Designing a minibinder against an Rrf2 family regulator

The target was an Rrf2 family transcriptional regulator from Deferribacterales, possibly a single domain of the protein.

Target sequence: MAEYITREVDYAIRIVAYLAGKDERIKIDEICKKLYLKRPFVIKIIHKLNKCHILKTYTGKNGGILLAMDVSELSLYDIFQCLGFKTTINICTEKPEHCELNPICNITTFFAGIEKSLVNKLKNAKIKDFIFNDEDLNKM

Starting binder sequence: SSRRRRIRRLLREFSARLDRMFDEFEEAEGEEGNEEEEEELQEAFDAYVALRERAEAEENLEEVEELVLERLRMLA

This is the structural model for those sequences.
């Protein structure tokens, strides 16, 4: 069975949650090591998150990565939107004009309700609630 | 200014090239011997970050524009 959340979204959440617990610039190598992620995937995700202003990157000897948003305001929905992840479940809700039964389709209405509930939960899921504990990470 | 606007446009193009490079690298993932491609990705990413930092700091924008153009030609 295929997972709903893509690997890219999953990695983005992990990286952001790790950075959210830090008060200094973090090197890409540290992120890779602590979260068991491959460097090319980390760089790709960092680039996307930087474009959305969720994190900020710095070059040089004293460079690294910092979270650029308040952990109490940054939501999982912001991360989903940044990565272009569509929260739709049903094709008729995504492309209503392609559904032959659209005006009277109770199935479309049902899934639209679920999709709205999902969006609301994601908007209320703040990153401060997912911050990693270094002690727990070290047990792995 | 027109130079600042041109630099922003060029940096958006550079960013789009990086996105394509990442996608191409992922399509080739699983093959041994990708160290050279990984290094090229890292170098391109580092260059992008450095030039974006200089552009945001408005440091020597003429040189920044020239360097972004050079990188885009190298990545073509």
């Amino acid at each position: 069975m295929a997972e709903y959340i893509t690997r890219e979204v999953d990695y983005a959440i992990r990286i952001v949650a790790y950075l959210a617990g830090k008060d200094e610039r973090i090197k890409i190598d540290e992120i890779c090591k602590k979260l068991y992620l491959k460097r090319p995937f980390v760089i790709k995700i960092i680039h996307k998150l930087n474009k959305c202003h969720i994190l900020k990157t710095y070059t040089g000897k004293n460079g690294g990565i910092l979270l650029a948003m308040d952990v109490s305001e940054l939501s999982l929905y912001d991360i989903f939107q940044c990565l272009g992840f569509k929260t739709t479940i049903n094709i008729c809700t995504e492309k209503p004009e392609h559904c032959e039964l659209n005006p009277i389709c109770n199935i479309t209405t049902f899934f639209a309700g679920i999709e709205k509930s999902l969006v609301n939960k994601l908007k209320n899921a703040k990153i401060k609630d997912f911050i990693f504990n270094d002690e727990d990470l070290n047990k792995m | 200014s027109s130079r600042r606007r041109r630099i922003r446009r060029l940096l958006r193009e550079f960013s789009a090239r990086l996105d394509r490079m990442f996608d191409e690298f992922e399509e080739a993932e699983g093959e041994e011997g990708n160290e050279e491609e990984e290094e090229e990705l890292q170098e391109a990413f580092d260059a992008y970050v450095a030039l974006r930092e200089r552009a945001e700091a408005e440091e020597n924008l003429e040189e920044v524009e020239e360097l972004v153009l050079e990188r885009l030609r190298m990545l073509a």

All structures and binding effects described here are computed predictions, not experimental findings.

The first variant combined S15->D, D19->N and Y48->F. On the binder's first helix, S15 had hydrogen-bonded to target H47 and D19 had formed a salt bridge with target K51; on the second, Y48 had rested against H47. The variant ranked better and became the working design. D15 kept the hydrogen bond and took over the salt bridge, N19 only grazed the target, and F48 stayed against H47. One aspartate serving both partners may have helped, though no replacement was tested alone.

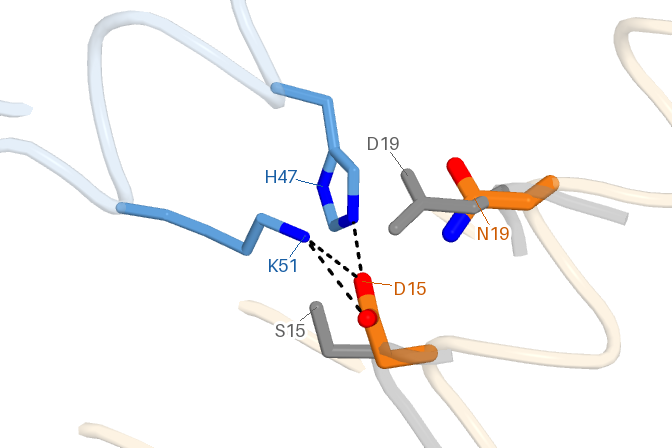
S15->D and D19->N beside target H47 and K51, with old side chains gray, new ones orange and target residues blue. Dashes in these pictures mark polar contacts in a single prediction; the text counts only contacts that most of the models share.

Next came F22->M, F45->Y and E53->V. Binder F22 had lain against target I43, K44 and H47, F45 against I28, I43, I46 and H47, and E53 had paired with target K56. The predicted loss was large, and no reliable binding mode emerged. Disturbing both central phenylalanines was a plausible cause, but so was removing the salt bridge.

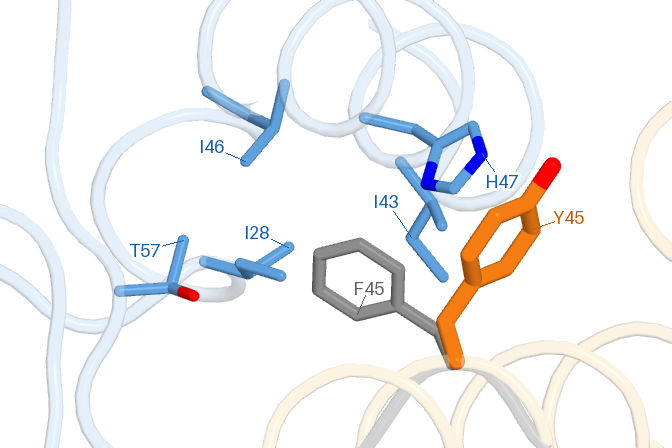
F45->Y overlaid on the earlier design's pose, near target I28, I43, I46, H47 and T57.

Another variant carried F25->M, E38->K and F45->G. Binder F25 and E38 had both touched target P40, while F45 covered the isoleucine patch. It ranked far worse, and its placement was uncertain. Glycine would leave that patch uncovered and tends to weaken helices, although the other replacements could have contributed.

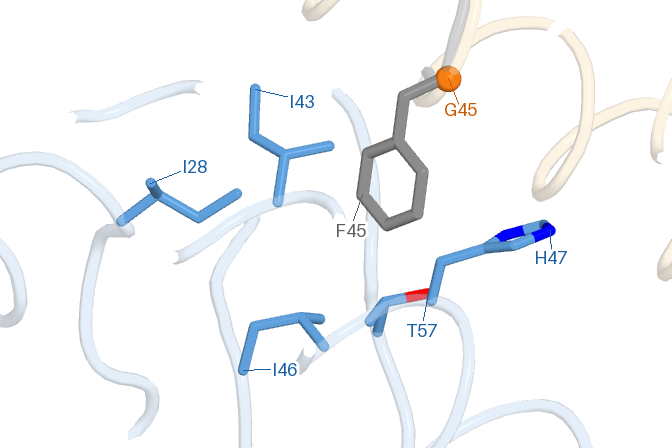
F45->G overlaid on the earlier design's pose, with target I28, I43, I46, H47 and T57.

F22->L, E38->D and R52->Q shortened the binder's contacts with the target's I43, K44 and H47, with P40, and with N50, to which R52 had hydrogen-bonded. The combination was predicted to be very harmful. With no dependable complex to inspect, the cause stayed unresolved.

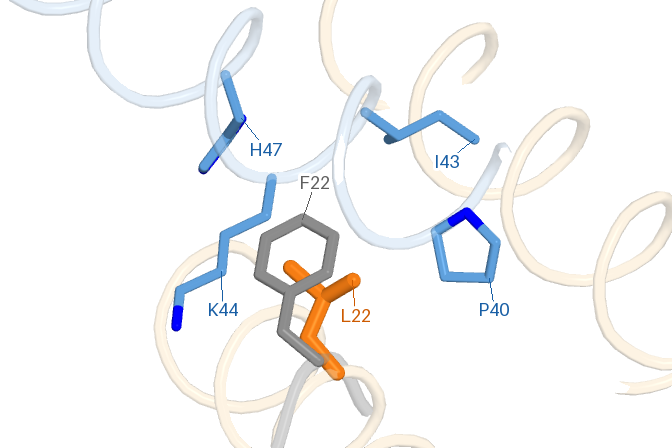
F22->L overlaid on the earlier design's pose, beside target P40, I43, K44 and H47.

D15->E, L41->F and V49->A followed. Binder D15 had held target H47 and K51, L41 had met P40 and I43, and V49 had touched T57 and T59 on the target's strand and adjoining loop. This variant was far inferior by the score and found no settled position. Its chemistry was conservative, so altered side-chain size may have spoiled the fit.

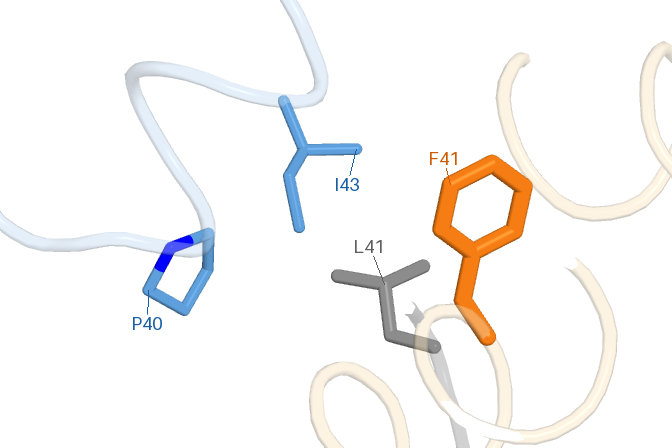
L41->F next to target P40 and I43.

F48->R alone replaced the binder ring resting on target H47. It ranked far worse, without a trustworthy pose. A flexible cation probably made a poor substitute for a nonpolar surface, particularly against a target helix already rich in lysine.

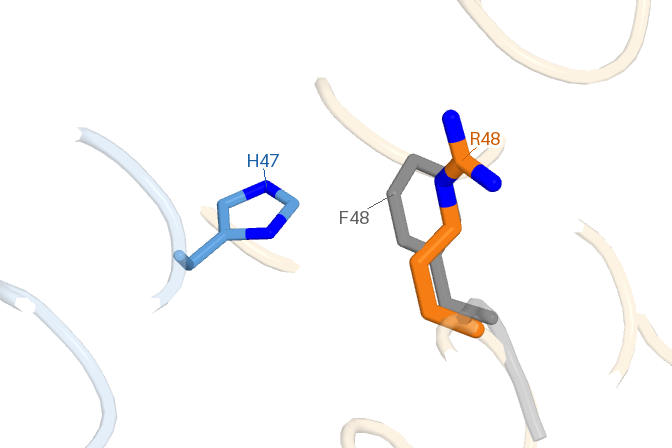
F48->R beside target H47.

E38->L exchanged the binder glutamate touching target P40 for a hydrophobic residue. The result was a predicted loss. Leucine still touched P40, and binder D46 now met target T59, so the contacts offered little explanation. Perhaps the negative charge had been useful near target R39.

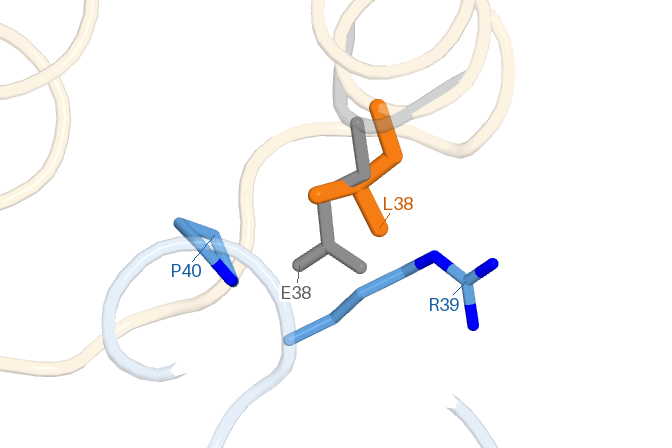
E38->L with target R39 and P40.

F48->T returned to the binder ring on target H47. This was predicted to be strongly harmful and left the binder's position in doubt. Threonine is small and a poor helix former; together with the arginine result, it suggested a need for nonpolar bulk here.

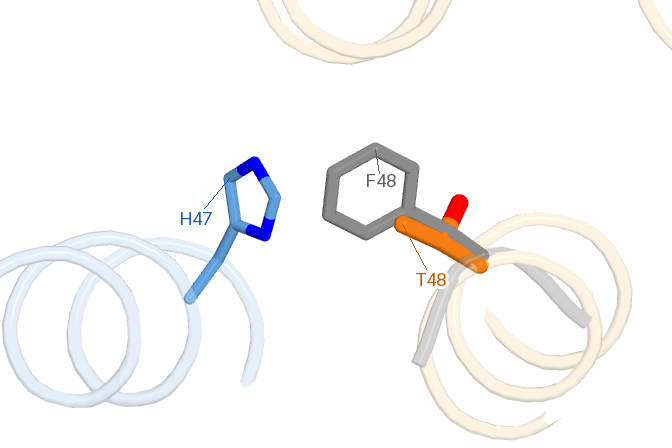
F48->T beside target H47.

F22->L was then tried by itself, at the binder position spanning target I43, K44 and H47. It ranked worse. Leucine kept I43 and K44 but no longer reached H47, which binder L18 now touched, so the ring's greater reach apparently mattered. The milder outcome implied that F22->L had not caused the earlier combination's collapse unaided.

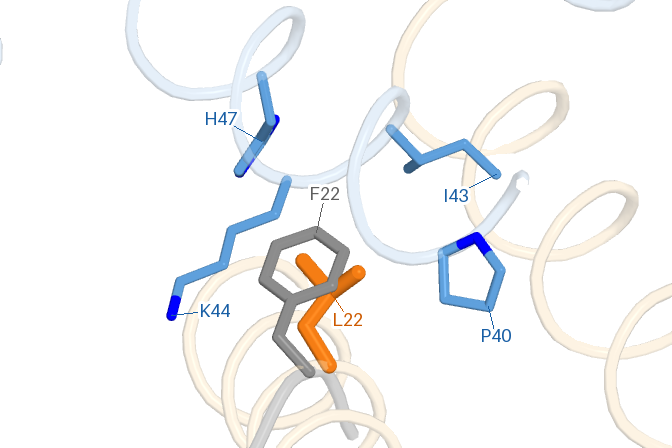
F22->L among target P40, I43, K44 and H47.

F22->Q put an amide in place of the same ring over target I43, K44 and H47. The predicted loss was severe, with no convincing complex. Leucine had at least preserved a hydrophobic surface, whereas glutamine would presumably bury polar atoms against I43.

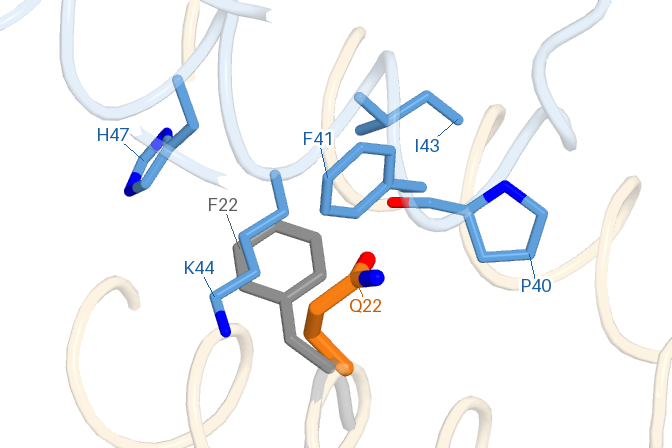
F22->Q overlaid on the earlier design's pose, near target P40, F41, I43, K44 and H47.

E26->S altered a first-helix glutamate that had lain along target K44 and formed a salt bridge with it, while also sitting near the like-charged target E8. The variant ranked far worse and could not be placed reliably. Serine lacked the charge and length to hold K44, which likely outweighed any relief from E8.

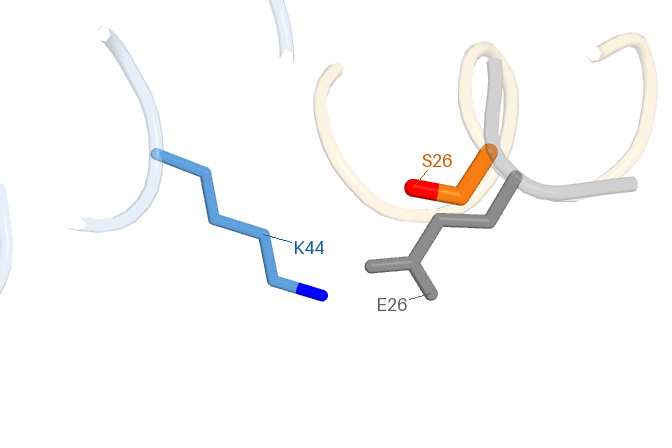
E26->S beside target K44.

D46->F changed a second-helix aspartate that had only brushed target T59. It was far superior by the score and became the working design. The ring lay against target I28, T57, Y58, T59 and I65, probably burying a largely nonpolar surface that aspartate could not use. Binder F45 gave up I28 and V49 left the threonines, while Q42 reached I28 and E38 gained a salt bridge with target R39.

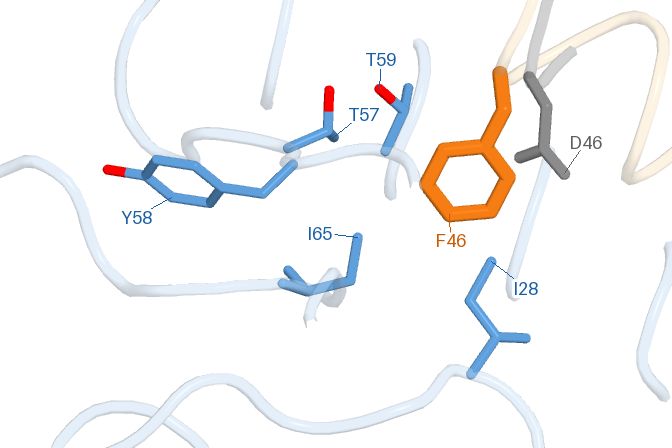
D46->F against target I28, T57, Y58, T59 and I65.

E26->D, E38->R and F48->R were combined next. Binder E26 had paired with target K44, E38 had engaged R39 and P40, and F48 had covered H47. The set was predicted to be very harmful, and no clear pose formed. F48->R had already done as much alone, so the shorter acid and the reversed charge facing R39 could not be judged.

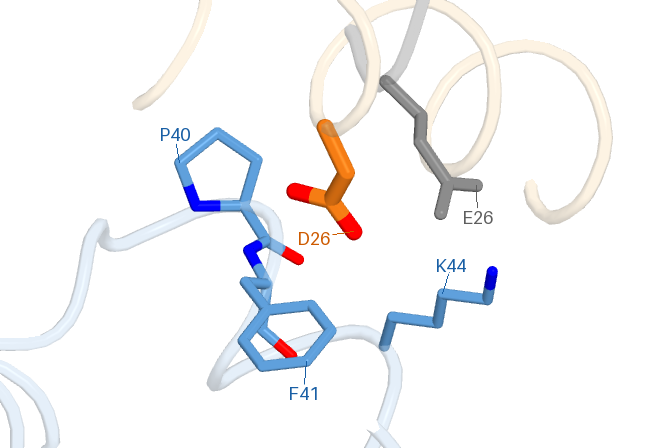
E26->D overlaid on the earlier design's pose, with target P40, F41 and K44.

D15->Y, N19->L and F25->L all lay on the binder's first helix, where D15 had bonded to target H47 and K51, N19 had skimmed H47, and F25 had touched P40. The variant ranked far worse, with its docking unresolved. Losing the charged partner for K51 was one possible reason among these changes.

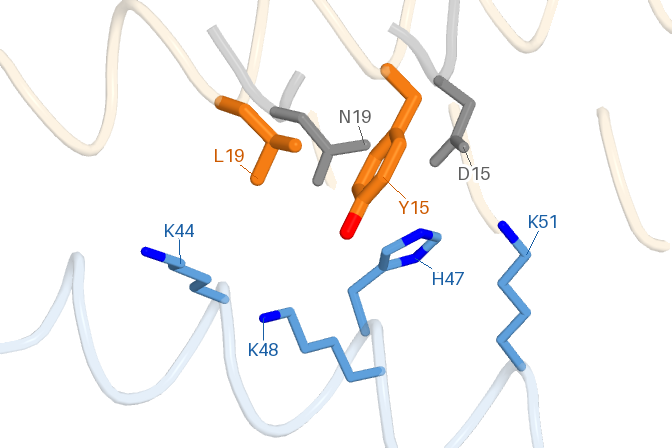
D15->Y and N19->L near target K44, H47, K48 and K51.

E39->D shortened a second-helix glutamate that had made no consistent contact with the target. It was predicted to be helpful and was carried into the working design. D39 formed a salt bridge with target R39, and the backbone of binder E35 gained a hydrogen bond to that arginine. Since the charge was unchanged, the shorter side chain probably positioned it better.

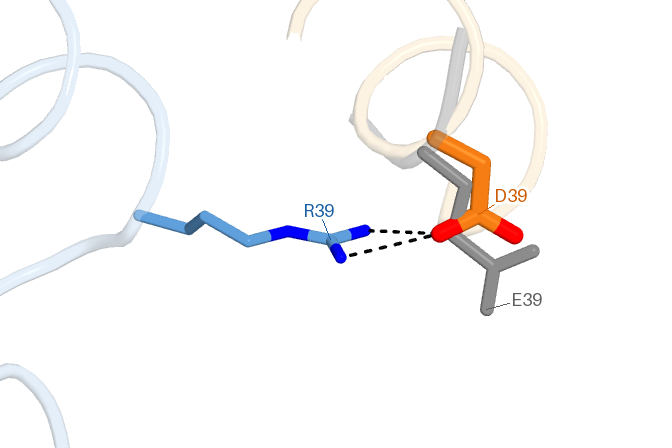
E39->D beside target R39.

D15->T, F46->Y and F48->L came together. Binder D15 had held target H47 and K51, F46 had covered I28, T57, T59 and I65, and F48 had leaned on H47. The variant was inferior by the score. T15 scarcely reached its partners, Y46 kept only I28 and T59, and binder R52 lost its bond to target N50; any of these could have mattered. L48 still touched H47, consistent with nonpolar bulk being useful there.

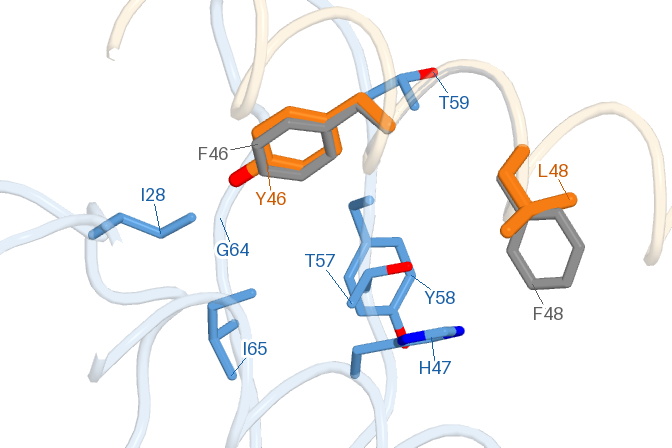
F46->Y and F48->L with target I28, H47, T57, Y58, T59, G64 and I65.

D15->S, Q42->E and F46->N changed the binder's partner for target H47 and K51, a glutamine that touched I28 and I43 and hydrogen-bonded to R39, and the ring beside I65. A large predicted loss followed, with no credible pose. Giving up the ring and bringing a charge near the isoleucines may both have hurt, as may losing the K51 bridge.

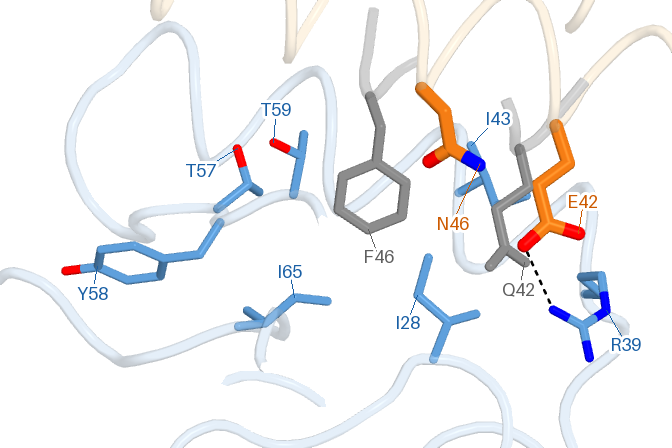
Q42->E and F46->N near target I28, R39, I43, T57, Y58, T59 and I65.

Another combination was F25->M, L41->Y and F45->L. Binder F25 had touched target P40, L41 had met P40 and I43, and F45 had spanned I43, I46, H47 and T57. It ranked far worse. M25 and Y41 kept the old partners, but L45 lost I46 and T57. Binder F22 also traded I43 and H47 for target P40 and F41, and E26 lost its bridge to K44, suggesting that the changed side-chain shapes had shifted the first helix.

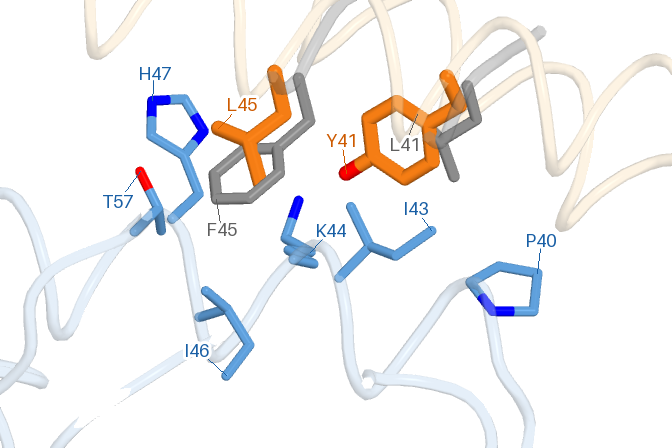
F45->L and L41->Y among target P40, I43, K44, I46, H47 and T57.

R52->L replaced the binder arginine that hydrogen-bonded to target N50. It was predicted to be harmless but no improvement, and was not kept. Leucine made no lasting contact; binder V49 regained target T57 and T59, while F46 lost I65. The hydrogen bond seemed dispensable, or its loss was offset by the repacking.

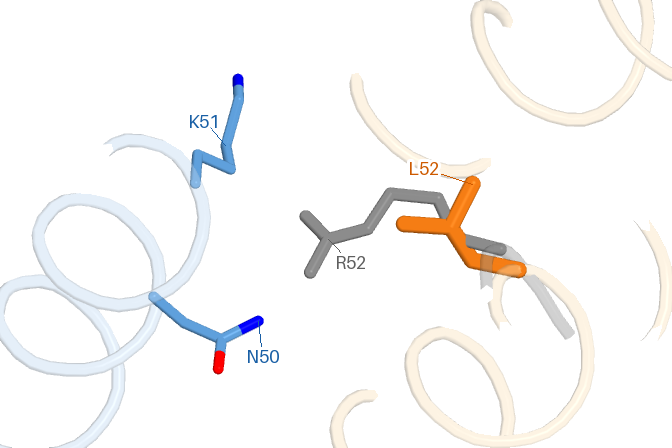
R52->L near target N50 and K51.

The best design overall carried S15->D, D19->N, E39->D, D46->F and Y48->F. It ranked far better than the start, and its interface was predicted with confidence.

Final binder sequence: SSRRRRIRRLLREFDARLNRMFDEFEEAEGEEGNEEEEDELQEAFFAFVALRERAEAEENLEEVEELVLERLRMLA

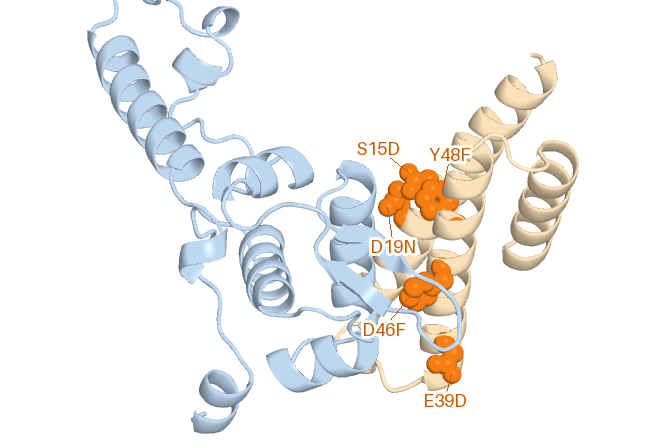
The final complex, with the target pale blue, the binder pale orange and side chains that differ from the start as orange spheres.

For this target, the predictions favored a hydrophobic center with acidic residues around it. Binder F22 lay over target I43, K44 and H47, F48 against H47, and F46 on the surface formed by I28, T57, T59 and I65, where it brought the largest gain from a lone replacement. Binder F25, L41, Q42 and F45 completed the packing, though they were changed only in combinations. At the rim, the preferred arrangement paired binder E26 with target K44, D15 with H47 and K51, and E38 and D39 with R39, while binder position 52 tolerated leucine. The predictions argued against polar residues at binder positions 22 and 48, shrinking the ring at 22, and removing the acids at 26 and 38.